Scientist: The target is lipoxygenase homology domain-containing protein 1-like isoform X1 from Physella acuta, possibly one domain of it: MSYVTVFGLLCLAVSIQTELTTKTPYIITVKTGTKFAAGTDATVFMKLNGLKGTTSKVVIEDKNATYFEMNCADHFIIMDDDVGQITSIEIGHDNSGIGPGWFLDNVEVAQVIGVYDNITEVPSLIKTRFDLQEWIPKDEKSKKLVKIITATSTETKPI

The starting antibody Fv, numbered sequentially along each chain, is: VH: QVQLVQSGAEVKKPGSSVKVSCKTSGGSFLLYYINWVRQAPGQGPEWMGRVLPVLDDTNYAQKFQGRITITADKSTSTAYMELSSLTSEDTAIYYCARAPINRSRDALDYWGQGTLVTVSS VL: QSVLTQPPSASGTPGQRVTISCSGSSSNIGSSYVNWYQHLPGTAPKLLMSSNDKRPSGVPARFSGSKSGTSASLAISGLRSEDEADYYCASADISIDSLVFGGGTKLTVL

Co-folded model of the target and the binder:
């Protein structure tokens, strides 16, 4: 190992240190369907799969608020690494509570493209639709229930 | 330092419309709901509706369906509430207020100063 | 007719503890967080308490909140003359997809 190699590593390390980690906002809209007893009391979780990677697991858990009621839309925002255009999602529940079965109508994910500040031009959205219109039933063996839903459509529009 | 600054007081005749503006500064405009709440003399506050600017998603109280329009101008960080077919019962102070997206959290953490709208003949 | 029920008035003397109640239903307080607002005449309403019992930055510790079932309570200890204001409870109501408010409590400091 030579001093030249050490100096090269130090210079490279300084250049790497100027690189910033940027989180991207994902605005998620979850629509519970209109079937009898469509809502769920279970803890819901999801992941977003894109061309460049996958988000961290998002867990929806709040004992003081009610989500995922029949015919309701619920909005969530997460901040995570840019995974590129979303191609599929993983969504499910942990089979907890009294009525864990869930009739999921659709999910829509909006990604803000560009820097959300005044440095760039007008930002835009990629909106990706995920239709299910199926039950995510309760699990007879108390295992997590996960559906992988492929994008139904993708639309890019200015904000 | 988040601020919501509303347009000035208005005097309107019955049957007309009013449009109140709410300009935000010092914080995100796109990623917060802008809510509209009014308070008539001697009454409690009444929620009218909201917009989520990033999605242009609106939600209106049933009482105002058909008379209310809430919009967001992202280029100026300004929300608008327009109420049509005014009657004397619409005389109130109109407030804008913001709330975060996540969950059913409905805490209105910053409010505008209020806009008095008086409807009289 | 407000969806949430509050007493129309409350009073106390400086240094005392005062509580303000808020009663709702399973579709609002029973299913959602309760928030409280302080409204001094001539000013904008101020978020006083969020998420049932959380004090926003700048709110004195003598303010506290709680929720049980379909009811909530705001408590003010060490009452001061500047606490004289209108107080409103609020919650989401999932049955109508709206925010709902109490009729307000006028607090007088004697």
């Amino acid at each position: 190992m030579s001093y030249v190699t050490v100096f090269g590593l130090l210079c490279l390390a300084v250049s790497i240190q100027t690189e910033l980690t940027t989180k991207t906002p994902y605005i998620i809209t979850v629509k519970t369907g209109t079937k009898f007893a469509a809502g769920t009391d279970a803890t819901v979780f999801m992941k977003l799969n894109g061309l460049k990677g996958t988000t961290s697991k998002v867990v929806i858990e709040d004992k003081n608020a009610t989500y995922f009621e029949m015919n309701c839309a619920d909005h969530f925002i997460i901040m995570d690494d840019d995974v590129g255009q979303i191609t599929s999602i993983e969504i499910g529940h942990d089979n907890s509570g009294i009525g864990p079965g869930w009739f999921l109508d659709n999910v829509e994910v909006a990604q803000v493209i560009g820097v959300y500040d005044n440095i760039t031009e007008v930002p835009s959205l990629i909106k990706t639709r995920f239709d299910l219109q199926e039950w995510i039933p309760k699990d007879e063996k108390s295992k997590k229930l996960v559906k992988i839903i492929t994008a139904t459509s993708t639309e890019t529009k200015p904000i | 330092q988040v601020q919501l600054v509303q347009s000035g007081a208005e005097v309107k005749k019955p049957g007309s419309s009013v449009k109140v503006s709410c300009k935000t500064s010092g914080g995100s405009f796109l990623l917060y709901y802008i809510n509209w709440v009014r308070q008539a003399p001697g009454q409690g506050p009444e929620w009218m509706g909201r917009v989520l600017p990033v999605l242009d998603d609106t939600n209106y109280a049933q009482k105002f369906q058909g008379r209310i329009t809430i919009t967001a101008d992202k280029s100026t960080s300004t929300a608008y509430m327009e109420l049509s077919s005014l009657t004397s019962e619409d005389t109130a102070i109109y407030y804008c207020a913001r709330a975060p997206i996540n969950r059913s959290r409905d805490a209105l953490d910053y409010w505008g100063q209020g806009t008095l709208v008086t409807v009289s003949s | 007719q407000s969806v949430l029920t509050q007493p129309p008035s409350a009073s106390g003397t400086p240094g005392q503890r005062v509580t303000i109640s808020c009663s709702g239903s399973s579709s609002n307080i029973g299913s959602s967080y309760v928030n409280w607002y302080q409204h001094l005449p001539g000013t904008a309403p101020k978020l006083l308490m969020s998420s049932n019992d959380k004090r926003p930055s700048g709110v004195p510790a003598r303010f506290s909140g709680s929720k049980s079932g379909t009811s909530a309570s705001l408590a003010i200890s060490g009452l001061r003359s500047e606490d004289e204001a209108d107080y409103y409870c609020a919650s989401a109501d999932i049955s109508i997809d709206s925010l709902v408010f109490g009729g307000g409590t006028k607090l007088t400091v004697l």

Colleague: All structures and binding outcomes here are computed predictions, not measurements.

Scientist: What does heavy V54M do? The valine, in CDR-H2, rests against target Ile27.

Colleague: It ranks worse than the start. Methionine keeps that contact and reaches target Ala110, Gln111 and Leu125, but heavy Leu30 loses target Tyr116 and Ile159. The longer side chain may disturb neighboring packing.

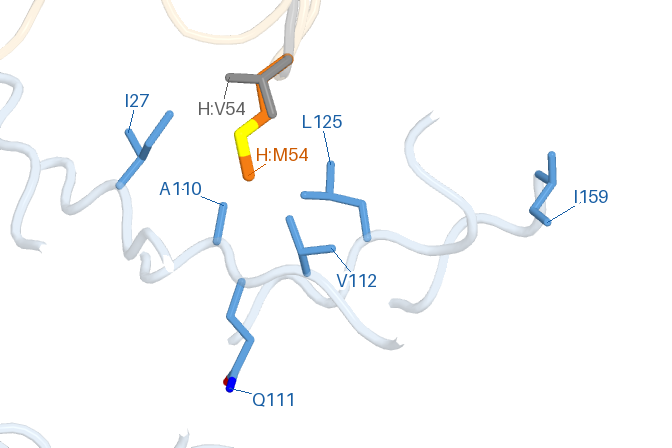
Heavy V54M, with the old side chain gray, the new one orange, and target residues including Ile27, Ala110 and Leu125 blue. In every panel, a dashed line is a polar contact in that particular model; a bond that most other predictions lack is treated as absent in the text.

Scientist: And heavy S104D? This CDR-H3 serine only grazes target Tyr67.

Colleague: Predicted binding is improved, making this the running best. The aspartate has no stable target contact, so its effect is probably indirect. The pose shifts: heavy Leu52 and Asp57 now pack against target His75, and heavy Arg105 against target Tyr67, although light Ser31 loses its backbone hydrogen bond to target Thr66.

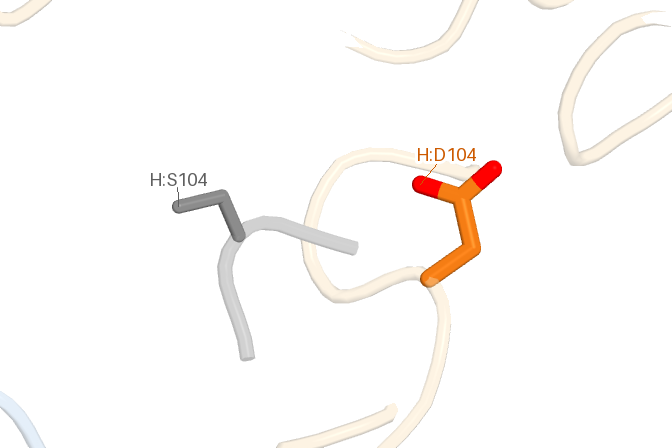
Heavy S104D, with the old binder superimposed on the new pose and no target residue near enough to draw.

Scientist: How about heavy L52S + light Y33D? The leucine touches target His75, and the CDR-L1 tyrosine touches target Asn64.

Colleague: That mutant ranks far worse, and no reliable complex emerges. Serine may give up useful packing, or aspartate may be repelled by target Asp62, but the effects cannot be separated.

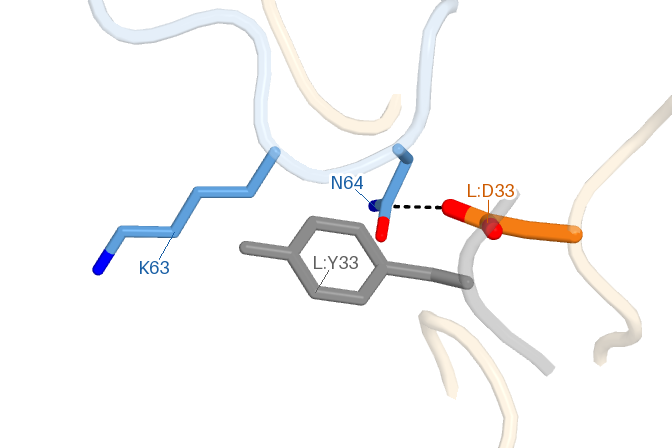
Light Y33D beside target Lys63 and Asn64.

Scientist: What about light Y33T alone, at that same contact with target Asn64?

Colleague: It is predicted to be neutral, so the running best stands. The pose moves, yet threonine still meets target Asn64, suggesting that this contact does not require a ring.

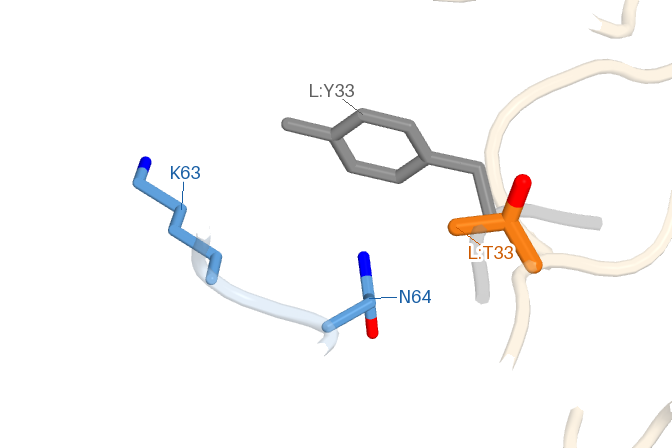
Light Y33T beside target Lys63 and Asn64.

Scientist: Take heavy V54M + heavy L55F + light S31Y. Both heavy residues lie against target Ile27, while the serine skims target Asn64, Ala65 and Thr66.

Colleague: Predicted binding is greatly reduced, with no dependable pose. All three side chains grow, so crowding is plausible. Heavy V54M is already unfavorable alone, but the share of the other mutations is unknown.

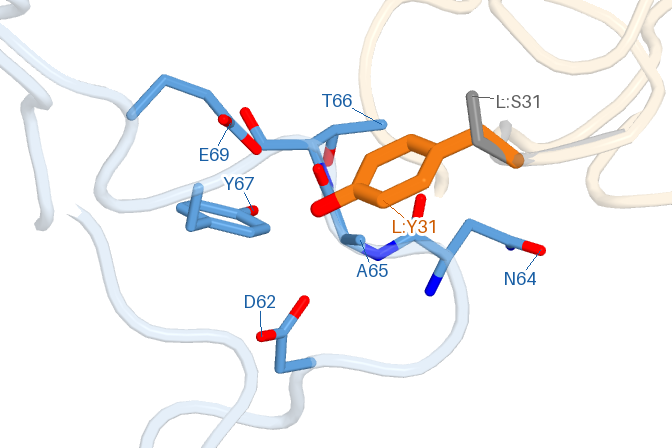
Light S31Y, overlaid on the earlier design's pose, near target Asn64, Thr66 and Glu69.

Scientist: And light S31N by itself, at the edge of that target loop?

Colleague: Predicted binding is essentially unchanged, and serine stays. Asparagine brushes the same three residues, so exchanging these small polar groups seems to add nothing.

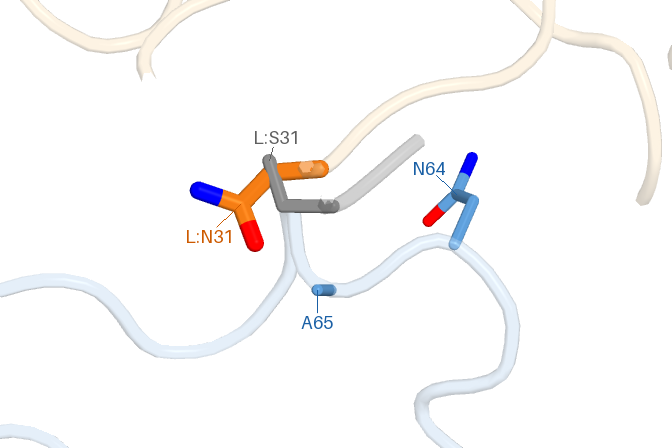
Light S31N near target Asn64 and Ala65.

Scientist: Next door, light Ser32 has faint contact with target Asn64 and Thr66. How does light S32Y fare?

Colleague: It underperforms badly in silico. Tyrosine settles against target Thr66, but the pose changes and heavy Asp57 stops packing against target His75. Accommodating the ring may cost the heavy chain its fit.

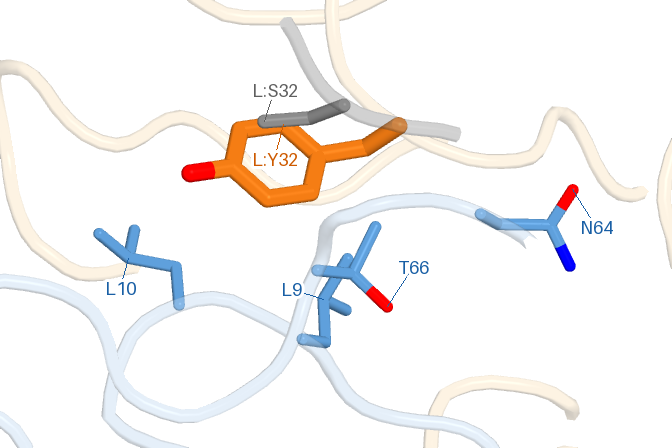
Light S32Y with target Leu9, Leu10, Asn64 and Thr66.

Scientist: What happens with heavy L55Y + light I94H? The leucine contacts target Ile27, and the CDR-L3 isoleucine contacts target Thr66.

Colleague: The pair is predicted to be strongly deleterious, and the antibody cannot be placed with confidence. Both mutations replace aliphatic groups with more polar rings, and either might spoil the packing.

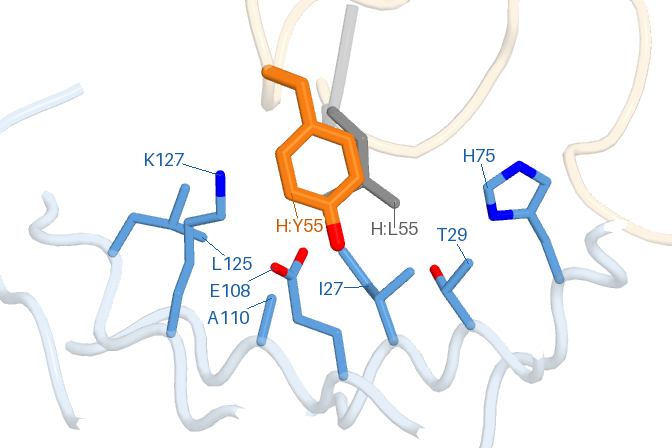
Heavy L55Y among target residues including Ile27, Thr29 and His75.

Scientist: Consider heavy R105V + light S31W. The arginine hydrogen-bonds to the target's Thr66 backbone, lies against its Tyr67 and forms a salt bridge with its Asp74. The serine just brushes the target loop.

Colleague: This ranks far worse. Tryptophan reaches target Thr66, but valine finds no lasting partner. In the shifted pose, heavy Tyr33 loses its hydrogen bond to target His75, and heavy Leu52 loses its packing there. Removing the arginine or adding the bulky ring could be responsible.

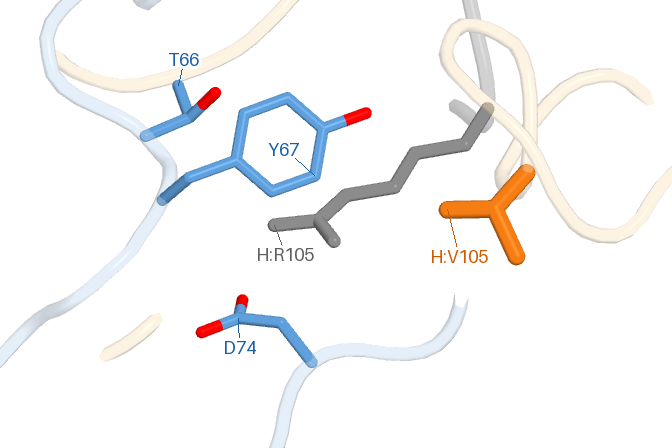
Heavy R105V with target Thr66, Tyr67 and Asp74.

Scientist: And L30G + L55R + R105N, all heavy? Leu30 in CDR-H1 touches target Ile159, Leu55 touches target Ile27, and Arg105 has the contacts just described.

Colleague: Predicted binding is sharply reduced, with no trustworthy pose to inspect. Glycine removes a hydrophobic side chain, arginine brings charge to a hydrophobic contact, and asparagine cannot form a salt bridge. Any of these could contribute.

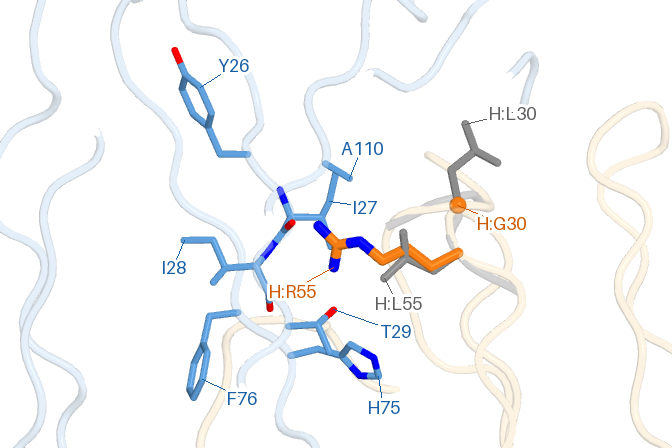
Heavy L55R + heavy L30G, overlaid on the earlier design's pose, near target Ile27, Thr29 and His75.

Scientist: Back at the valine against target Ile27, what does heavy V54L do?

Colleague: It underperforms by a wide margin in silico, even though leucine keeps target Ile27 and adds target Val112, Leu125 and Ile159. As with methionine, touching more does not help. The site seems to prefer compact valine, though the contacts do not explain the size of the drop.

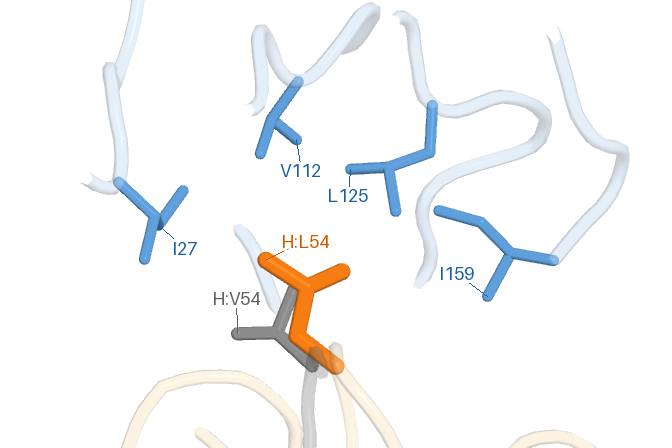
Heavy V54L with target Ile27, Val112, Leu125 and Ile159.

Scientist: How about heavy I101V + heavy R105K + light Y33R? The CDR-H3 isoleucine sits on target His75, Phe76 and Ile77. The arginine engages target Thr66, Tyr67 and Asp74, and the tyrosine meets target Asn64.

Colleague: This mutant ranks better and becomes the running best. Valine keeps the same partners, while lysine only grazes target Tyr67. Light Arg33 forms a salt bridge with target Asp62 and hydrogen-bonds to the backbone of target Asn64, and the light Ser31 backbone bonds to target Thr66. These polar gains may outweigh the contacts lost at heavy 105, but no mutation is isolated.

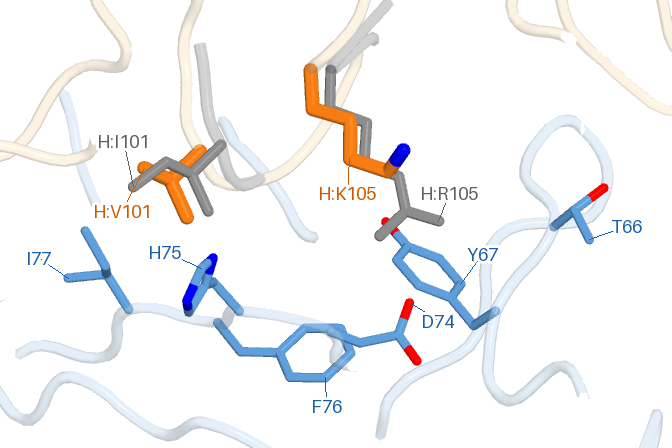
Heavy I101V + heavy R105K with target residues including Tyr67, Asp74, His75 and Ile77.

Scientist: What of heavy D57N + light S32I? The CDR-H2 aspartate packs against target His75 and hydrogen-bonds to it, whereas the serine hardly reaches target Thr66.

Colleague: It is predicted to be deleterious. Asparagine retains the packing without the hydrogen bond, and isoleucine makes only glancing contact with target Asn64 and Thr66. A carboxylate may suit the histidine better, although the isoleucine could also matter.

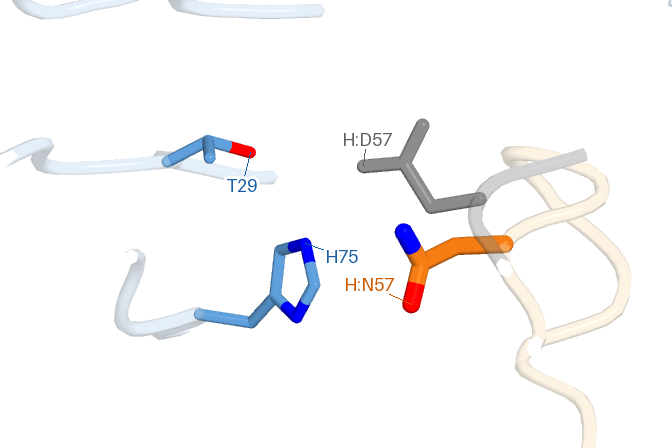
Heavy D57N beside target Thr29 and His75.

Scientist: And light S31R + light R33Y? The serine's backbone bonds to target Thr66, and the arginine holds target Asp62 and Asn64.

Colleague: The pair outperforms the running best in silico and replaces it. Light Arg31 forms a salt bridge with target Glu69. The restored light Tyr33 hydrogen-bonds to target Asp62 and packs against it and target Asn64, while light Lys67 in the framework gains a hydrogen bond to that asparagine. Engaging both acidic residues is a plausible source of the gain.

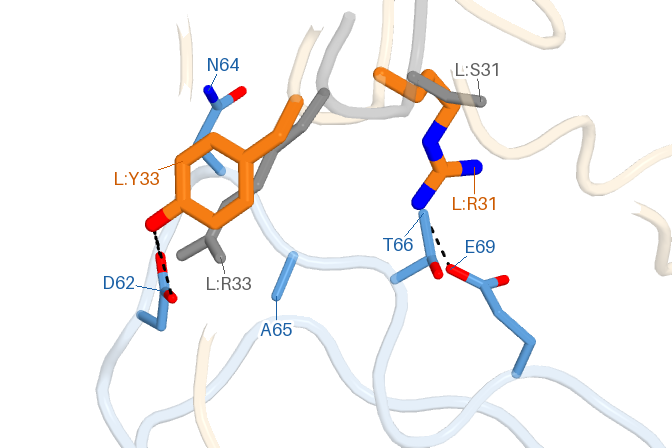
Light S31R + light R33Y with target residues including Asp62, Asn64 and Glu69.

Scientist: What about heavy V101I + light R31S + light I94V? The valine covers target His75, Phe76 and Ile77, the arginine pairs with target Glu69, and the isoleucine touches target Thr66.

Colleague: It ranks far worse. Heavy Ile101 and light Val94 keep the same partners, and light Ser31 bonds to target Thr66 through its backbone. However, the salt bridge disappears, light Lys67 loses its bond to target Asn64, and heavy Leu30 leaves target Ile159. The missing charge pair is a likely factor, though not separately tested.

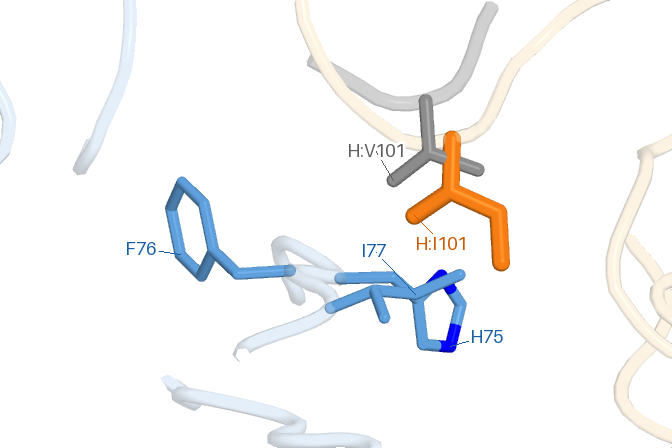
Heavy V101I with target His75, Phe76 and Ile77.

Scientist: Which design is best overall?

Colleague: The one carrying heavy I101V + heavy S104D + heavy R105K + light S31R. It ranks far better than the start and has a confidently predicted interface: VH: QVQLVQSGAEVKKPGSSVKVSCKTSGGSFLLYYINWVRQAPGQGPEWMGRVLPVLDDTNYAQKFQGRITITADKSTSTAYMELSSLTSEDTAIYYCARAPVNRDKDALDYWGQGTLVTVSS VL: QSVLTQPPSASGTPGQRVTISCSGSSSNIGRSYVNWYQHLPGTAPKLLMSSNDKRPSGVPARFSGSKSGTSASLAISGLRSEDEADYYCASADISIDSLVFGGGTKLTVL

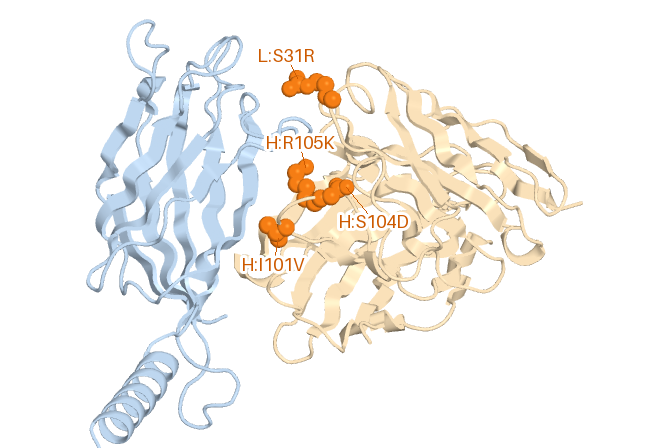
The whole final complex, with the target pale blue, the binder pale orange and side chains that differ from the start as orange spheres.

Scientist: So what does this target want from a binder?

Colleague: On the target's strands, the predictions favor aliphatic packing: heavy Leu31, Val54 and Leu55 around target Ile27, and heavy Val101 across target His75, Phe76 and Ile77. That histidine also takes packing from heavy Leu52 and hydrogen bonds from heavy Tyr33 and Asp57.

Along the target's loop, they favor charged and polar partners, with light Arg31 for target Glu69 and light Tyr33 for target Asp62. Heavy 105 is long and basic in every running best, ending up against target Tyr67, and heavy Asp104 appears to help indirectly.

The predictions argue against enlarging heavy Val54 or placing tyrosine at light 32. Rings or charge at heavy 55, aromatics at light 31 and short neutral residues at heavy 105 also look risky, though that evidence comes only from combined mutations.